A leucine on a strand of the target, a bacterial plasmid stabilization system protein, lay where two loops of a nanobody met. Three binder side chains leaned against it, and a fourth residue paired with its backbone.

The target sequence was: MKIVLSNRAIDALTNSPPSTQRAFEKQLRFLAHNLHHPSLRAKKYRETEELWQARVNRNWRFYFKIVGDAYIITDVIAHPK

The nanobody began as: QVQLVESGGGLVQPGGSLRLSCAASGFSSETFARRSLGWFRQAPGQGLEAVAAIFGSVSPTYYADSVKGRFTISRDNSKNTLYLQMNSLRAEDTAVYYCAAAKGFRIRRPSSNSYWGQGTLVTVSS

Predicted starting complex, target first:
Amino acid sequence: MKIVLSNRAIDALTNSPPSTQRAFEKQLRFLAHNLHHPSLRAKKYRETEELWQARVNRNWRFYFKIVGDAYIITDVIAHPK
Amino acid sequence: QVQLVESGGGLVQPGGSLRLSCAASGFSSETFARRSLGWFRQAPGQGLEAVAAIFGSVSPTYYADSVKGRFTISRDNSKNTLYLQMNSLRAEDTAVYYCAAAKGFRIRRPSSNSYWGQGTLVTVSS
């Protein structure tokens, strides 16, 4: 599976803490090999849009669609607790 | 010393193809493989535009909307070389093309800590 980043996702990552950027890279390694890896906590977020949510770390999530042979990362969002 | 050298630019007709190369020296192969790499362009009188990028060792990609489906970014870590395959070229693709290397996701917004090539001119004209 290929991984493609949207403009919005890249902008969010650029502005995120270095630790979040490193965590995201690790999570992409899991995503590339196994969508169901437990660390990802991947789930459908909006069934009608076929949008998925997965975990970056405690405070951050990323969102993606599956299109053909690619994961399209549409957003990376702070998830305050 | 780190150097990035672009090649492969030139004059081409609309609808044609070119392949740009960016040879990196001064990086170890491990360091090159972890870098984020990108292609930028600047048309006369325009600002710098990010065209395509490839990020870190997992190598997710980015493409500007204007080039999606026509351009393909790739790299060969054994040769420390970044490529841009440009197909279906249009007059609006005319620009000086630069390659760049940076850490992390900052490749789309280059800084003083980024490495840059000197550029290669691509002219798309009848």
């Amino acid at each position: 599976m290929k991984i493609v980043l949207s403009n919005r996702a890249i902008d969010a990552l650029t502005n995120s803490p270095p630790s979040t950027q490193r965590a995201f890279e690790k999570q992409l390694r899991f995503l590339a090999h196994n969508l169901h890896h437990p660390s990802l906590r991947a789930k459908k977020y909006r069934e009608t849009e076929e949008l998925w949510q997965a975990r970056v770390n405690r405070n951050w999530r990323f969102y993606f669609k599956i299109v053909g042979d690619a994961y399209i990362i549409t957003d990376v969002i702070a998830h305050p607790k | 010393q780190v150097q990035l050298v672009e090649s492969g630019g030139g004059l081409v007709q609309p609808g044609g193809s070119l392949r740009l190369s960016c040879a990196a020296s001064g990086f170890s192969s491990e360091t090159f493989a972890r870098r984020s790499l990108g292609w930028f362009r600047q048309a006369p009188g325009q600002g710098l535009e990010a065209v395509a990028a490839i990020f870190g060792s997992v190598s997710p990609t980015y493409y500007a909307d204007s080039v999606k489906g026509r351009f393909t970014i790739s790299r060969d870590n054994s040769k420390n070389t970044l490529y841009l395959q440009m197909n279906s070229l249009r007059a609006e693709d005319t620009a000086v093309y630069y390659c760049a290397a940076a850490k992390g996701f900052r490749i789309r917004r280059p800084s003083s800590n980024s490495y840059w090539g000197q550029g290669t001119l691509v002219t798309v004209s009848s």

All structures and effects here were computed rather than measured, by comparing predicted interfaces. Each variant was judged against its parent, the best design up to that point. Numbering runs sequentially along each chain and follows no antibody scheme.

The first variant combined V58→E and Y62→T, both in CDR2, and gave a predicted loss. V58 had rested against the target's L28 and R29, while Y62 had covered its N7 and I10 and hydrogen-bonded to N7. The variant could not be placed reliably. Glutamate might seem a good partner for arginine, but it would also bring charge beside a leucine, and threonine lacks tyrosine's reach.

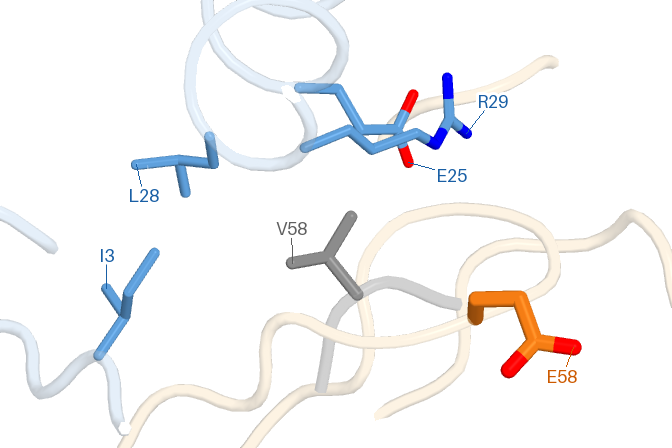
V58→E, with the old side chain gray, the new one orange, and target residues I3, E25, L28 and R29 blue. Each close-up shows one of several predicted models, with close polar atoms joined by dashes; the text counts only contacts that most of the models share.

Y62→L with G104→Y was also predicted to be damaging, and left the binding geometry uncertain. Leucine could not supply Y62's hydrogen bond to the target's N7. G104, in CDR3, had made no steady contact, though replacing a glycine can restrict a loop's shape, so either change could have been responsible.

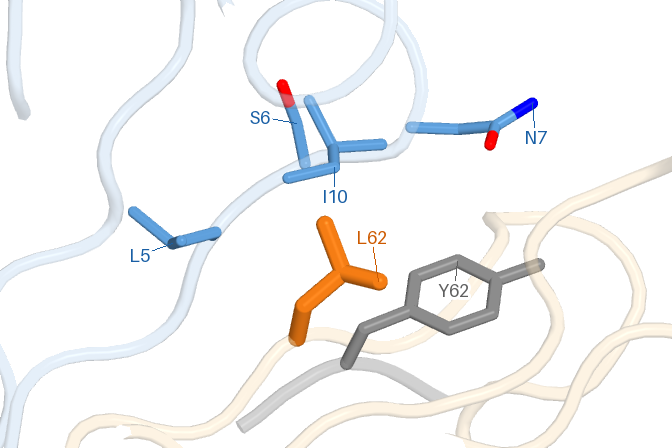
Y62→L beside target residues L5, S6, N7 and I10.

Next came S57→T and F105→R, a large predicted loss. S57 in CDR2 had only grazed the target's R29, but F105 in CDR3 had nestled among its L5, L13, Q21, F24 and E25, with a backbone hydrogen bond to T14. No dependable pose emerged. Plausibly, a charged arginine suited this partly oily hollow poorly, even with E25 nearby.

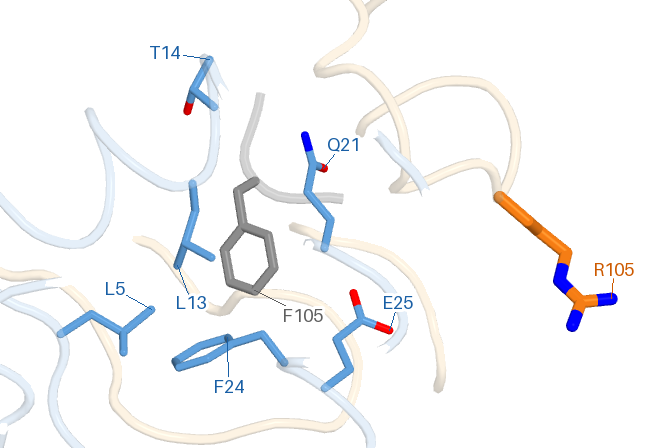
F105→R, laid onto the parent's pose, among target residues L5, L13, F24 and E25.

S59→D with R109→I produced a predicted gain and became the parent. In CDR2, D59 brushed the target's I3, where serine had made no steady contact. In CDR3, I109 gave up a salt bridge to the target's D11 and found no new partner. The contacts did not explain the gain, but that bridge was apparently dispensable.

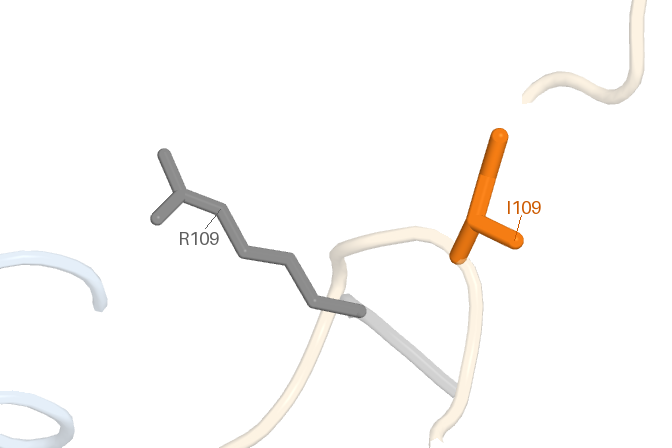
R109→I, with the old binder laid onto the new pose and no target residue close enough to draw.

Pairing T61→F with R108→N was predicted to be severely damaging. T61 in CDR2 had formed backbone-to-backbone hydrogen bonds with I3 and L5 of the target's strand. R108 in CDR3 had hydrogen-bonded to the target's N7 and formed a salt bridge with D11. Without a trustworthy pose, disturbed strand pairing and lost charge were both possible causes.

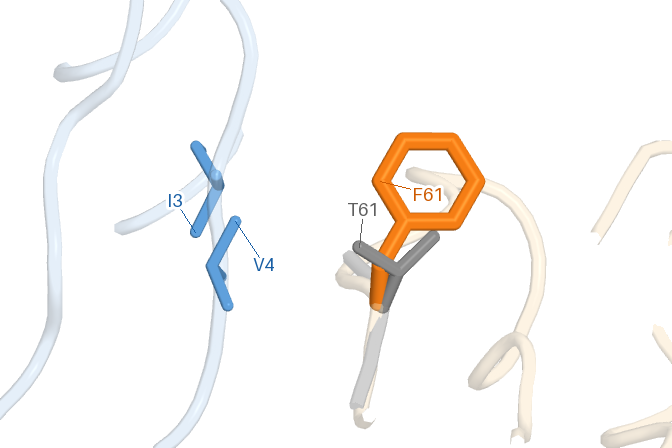
T61→F next to target residues I3 and V4.

F55→W and F105→Q together brought a large predicted loss, with no clear placement on the target. F55 in CDR2 had lain across the target's L5 and I10, spanning strand and helix. Tryptophan may have crowded that spot, while glutamine at 105 removed the ring that had met the target's L5, L13 and F24.

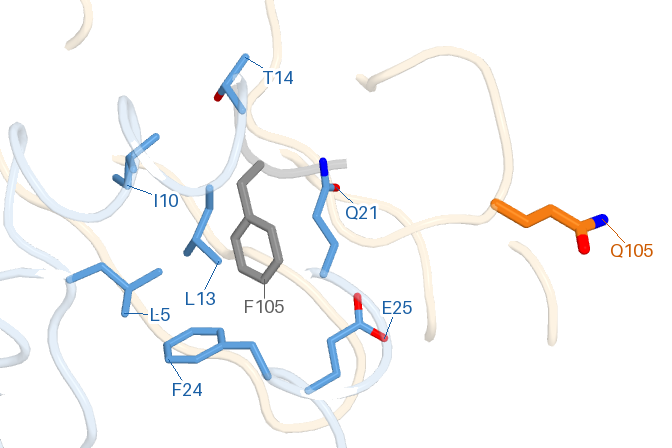
F105→Q, laid onto the parent's pose, with target residues L5, L13, F24 and E25.

For V58→L with Y62→D, the predicted loss was again large, and the pose unresolved. Leucine kept position 58 hydrophobic but needed more room against the target's L28 and R29. Aspartate removed the ring covering the target's N7 and I10, and a charge beside that isoleucine may have been costly.

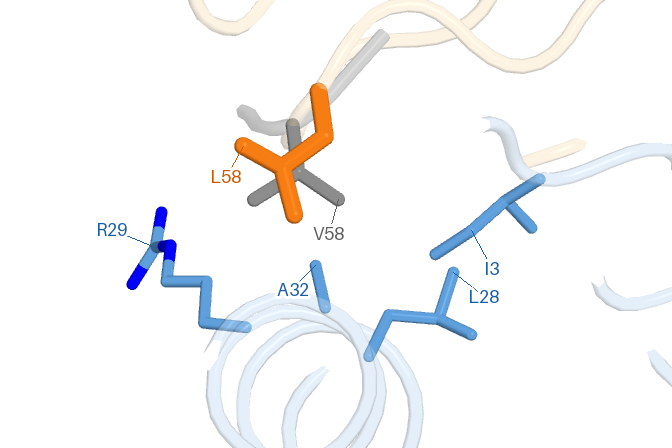
V58→L near target residues I3, L28, R29 and A32.

The variant carrying F55→S and I107→M was predicted to be strongly damaging. In the parent, both residues had touched the target's I10, with F55 also reaching L5, and I107, from CDR3, reaching N7. The new complex was too uncertain to read, but a small polar serine would probably have left hydrophobic surface uncovered.

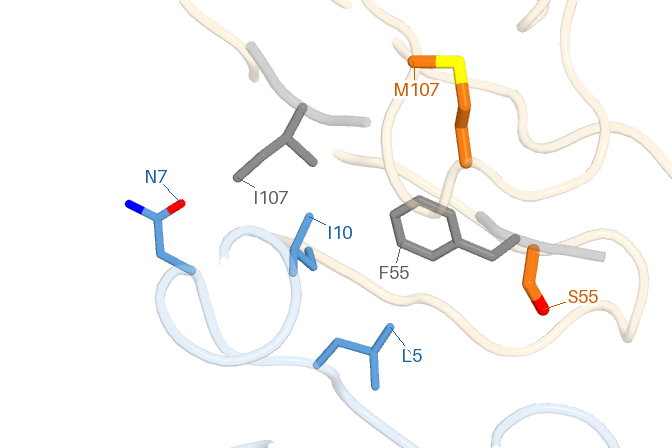
I107→M and F55→S, laid onto the parent's pose, by target residues L5, N7 and I10.

A large predicted loss followed T61→D with F105→V, and no convincing pose was found. Aspartate favors strands less than threonine does, which may have weakened the pairing with the target's I3 and L5. Valine, although hydrophobic, was probably too short to fill the space between the target's L5, L13 and F24.

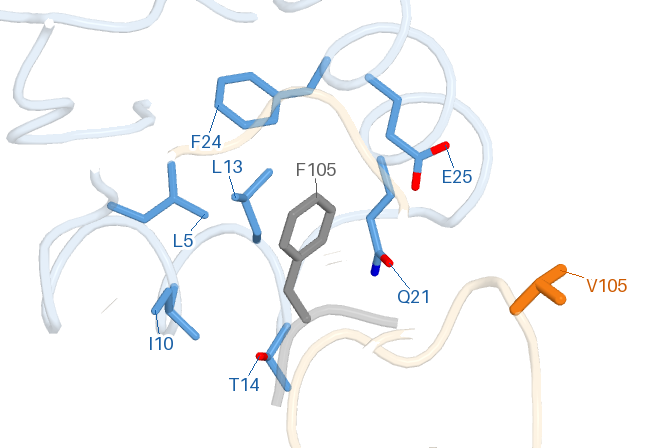
F105→V, laid onto the parent's pose, amid target residues L5, L13, F24 and E25.

P60→V with F105→H was likewise predicted to be very damaging. P60 in CDR2 had fitted against the target's I3, L5 and L28, and valine would lose its backbone constraint. Histidine kept a ring at 105, but a smaller, more polar one. With the pose in doubt and both changed at once, neither could be singled out.

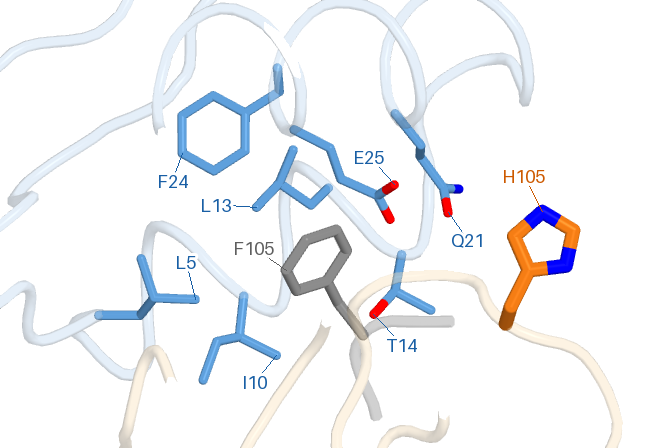
F105→H, laid onto the parent's pose, facing target residues L5, L13, F24 and E25.

S36→N with R108→N was predicted to be advantageous, and both were carried forward. Position 36 in CDR1 made no steady contact before or after. N108 lost the salt bridge to the target's D11, kept the hydrogen bond to N7 and settled against I10. The binder's R106 now touched the target's T14, while F105 lost its contacts with target residues L5, T14 and F24. This mixed exchange did not clearly explain the gain. It did suggest that T61→F had been the trouble when paired earlier with R108→N.

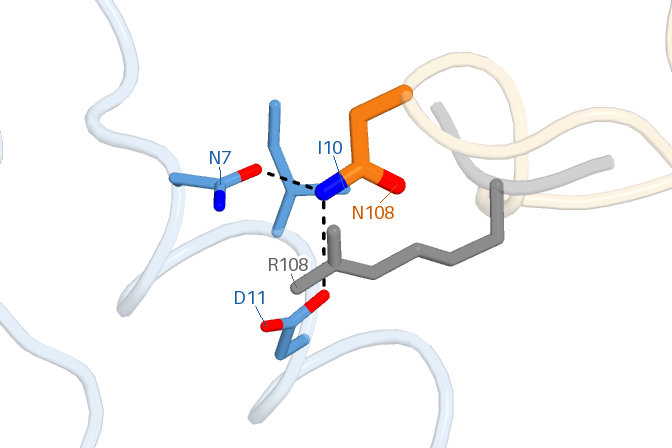
R108→N, with the old binder laid onto the new pose, beside target residues N7, I10 and D11.

On this new parent, V58→Q and T61→F gave a large predicted loss and no reliable pose. V58 had been touching the target's L28, R29 and A32, a largely nonpolar surface that probably suited glutamine less. Phenylalanine at 61 may again have disturbed the backbone pairing with the target's strand.

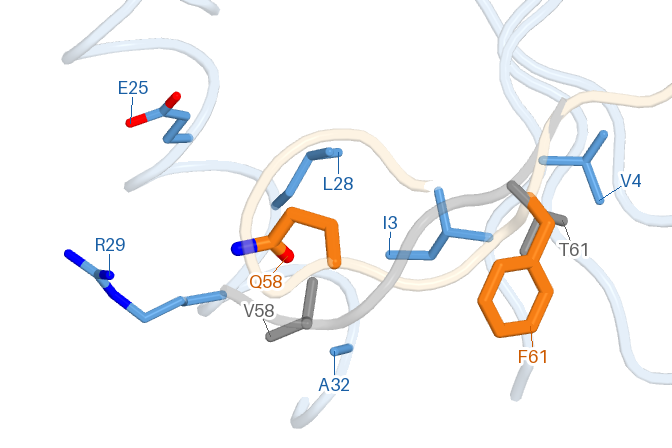
V58→Q and T61→F, laid onto the parent's pose, with target residues I3, V4, L28, R29 and A32.

F55→L with S57→I was predicted to be highly damaging. L55 still reached the target's L5 but no longer I10. S57 had been hydrogen-bonding to the target's R29, which isoleucine merely skimmed, and the binder's N108 lost its bond to the target's N7. Hydrophobic character alone seemed a poor substitute for a ring's reach and a hydroxyl's bond.

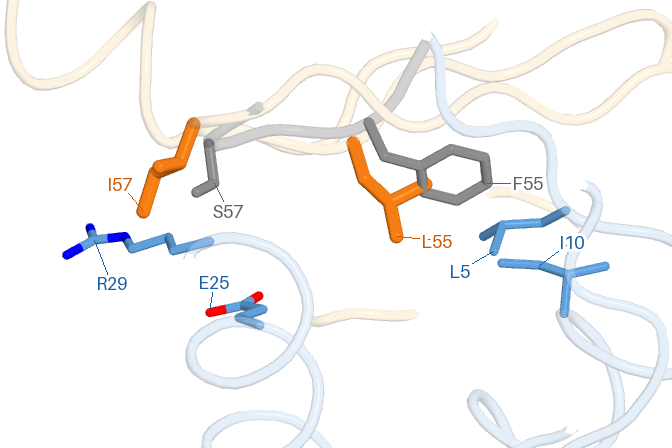
F55→L and S57→I near target residues L5, I10, E25 and R29.

A102→P and F105→Y, both in CDR3, yielded a predicted gain, and this variant became the parent. Y105 kept the contacts with the target's L13, Q21 and E25, recovered L5 and the backbone bond to T14, and added a hydrogen bond to E25. Meanwhile, the binder's I107 replaced N108 against the target's I10. Tyrosine plausibly suited a hollow with both oily and polar walls. Position 102 had no steady contact either way, but proline may have helped by stiffening the loop.

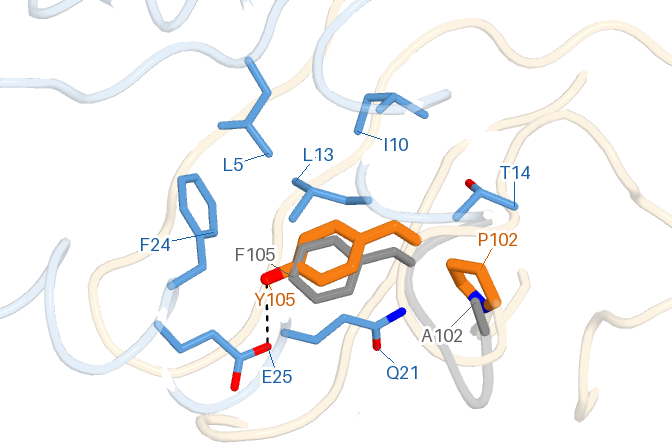
F105→Y and A102→P with target residues L5, L13, T14, Q21 and E25.

Combining F55→L with P60→I led to a large predicted loss, and the binder could not be positioned with confidence. Both original residues had met the target's L5, with F55 extending to I10 and P60 to I3 and L28. Since both replacements were hydrophobic, shape or backbone geometry was the likelier problem.

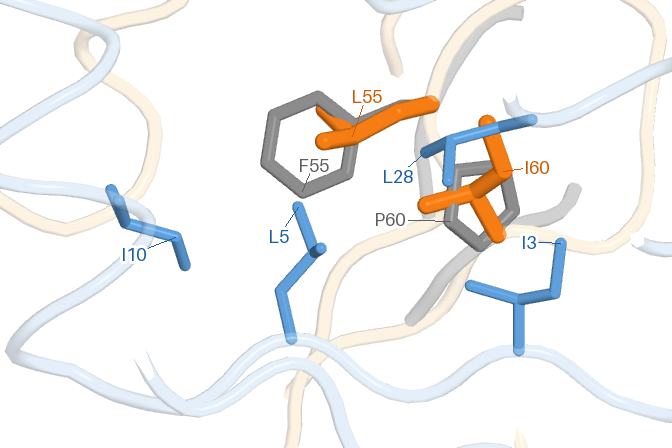
P60→I and F55→L against target residues I3, L5, I10 and L28.

S57→T with Y105→F was predicted to be damaging. T57 lay against the target's R29 without serine's hydrogen bond. F105 lost the bond to the target's E25, although it added contacts with I10 and F24 and a backbone bond to Q21. The binder's D65 also gained a hydrogen bond to the target's N7, and I109 a contact with its T14. The two lost hydrogen bonds may have outweighed these additions, and the parent stayed.

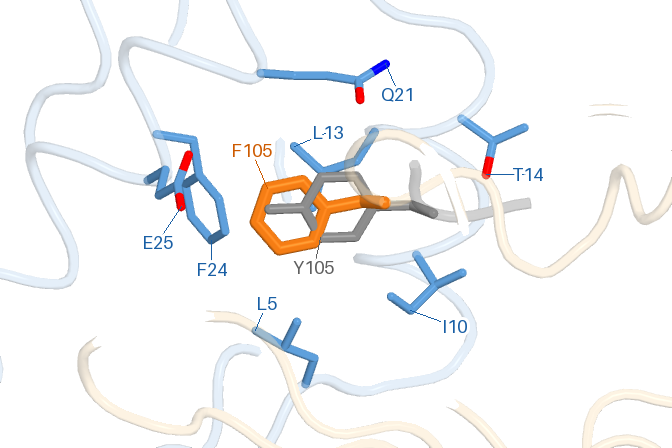
Y105→F among target residues I10, T14, Q21, F24 and E25.

The best design therefore carried S36→N, S59→D, A102→P, F105→Y, R108→N and R109→I, a large predicted gain over the start, with a confidently modelled interface.

Its sequence was: QVQLVESGGGLVQPGGSLRLSCAASGFSSETFARRNLGWFRQAPGQGLEAVAAIFGSVDPTYYADSVKGRFTISRDNSKNTLYLQMNSLRAEDTAVYYCAAPKGYRINIPSSNSYWGQGTLVTVSS

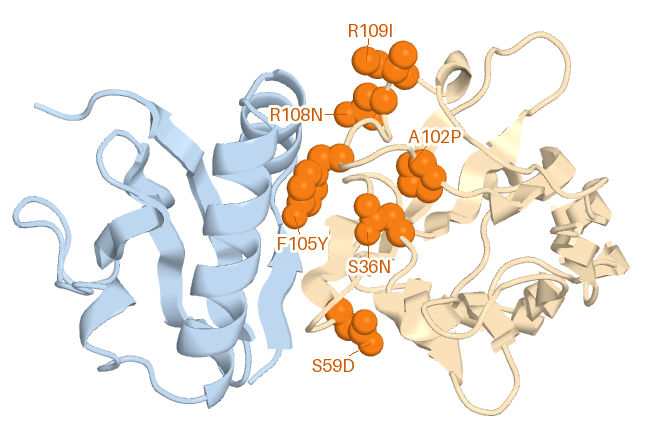
The final complex, with the target pale blue, the binder pale orange, and side chains that differ from the start as orange spheres.

So what did this target want? Changes always came in pairs, so each preference remained an inference. In CDR2, the predictions favored phenylalanine at 55 across the target's L5 and I10, serine at 57 bonding to its R29, and compact V58 and P60 against its L28. They favored threonine at 61 for pairing with the target's strand, and tyrosine at 62 over its N7 and I10.

In CDR3, they favored a large aromatic at 105, preferably tyrosine bonding to the target's E25, with I107 against its I10 and N108 bonding to its N7. Salt bridges to the target's D11 appeared optional. The predictions argued against small or strongly polar residues at 105, charge or extra bulk at 58 and 61, losing the ring at 62, and assuming that any hydrophobic side chain could stand in for the binder's F55 or P60.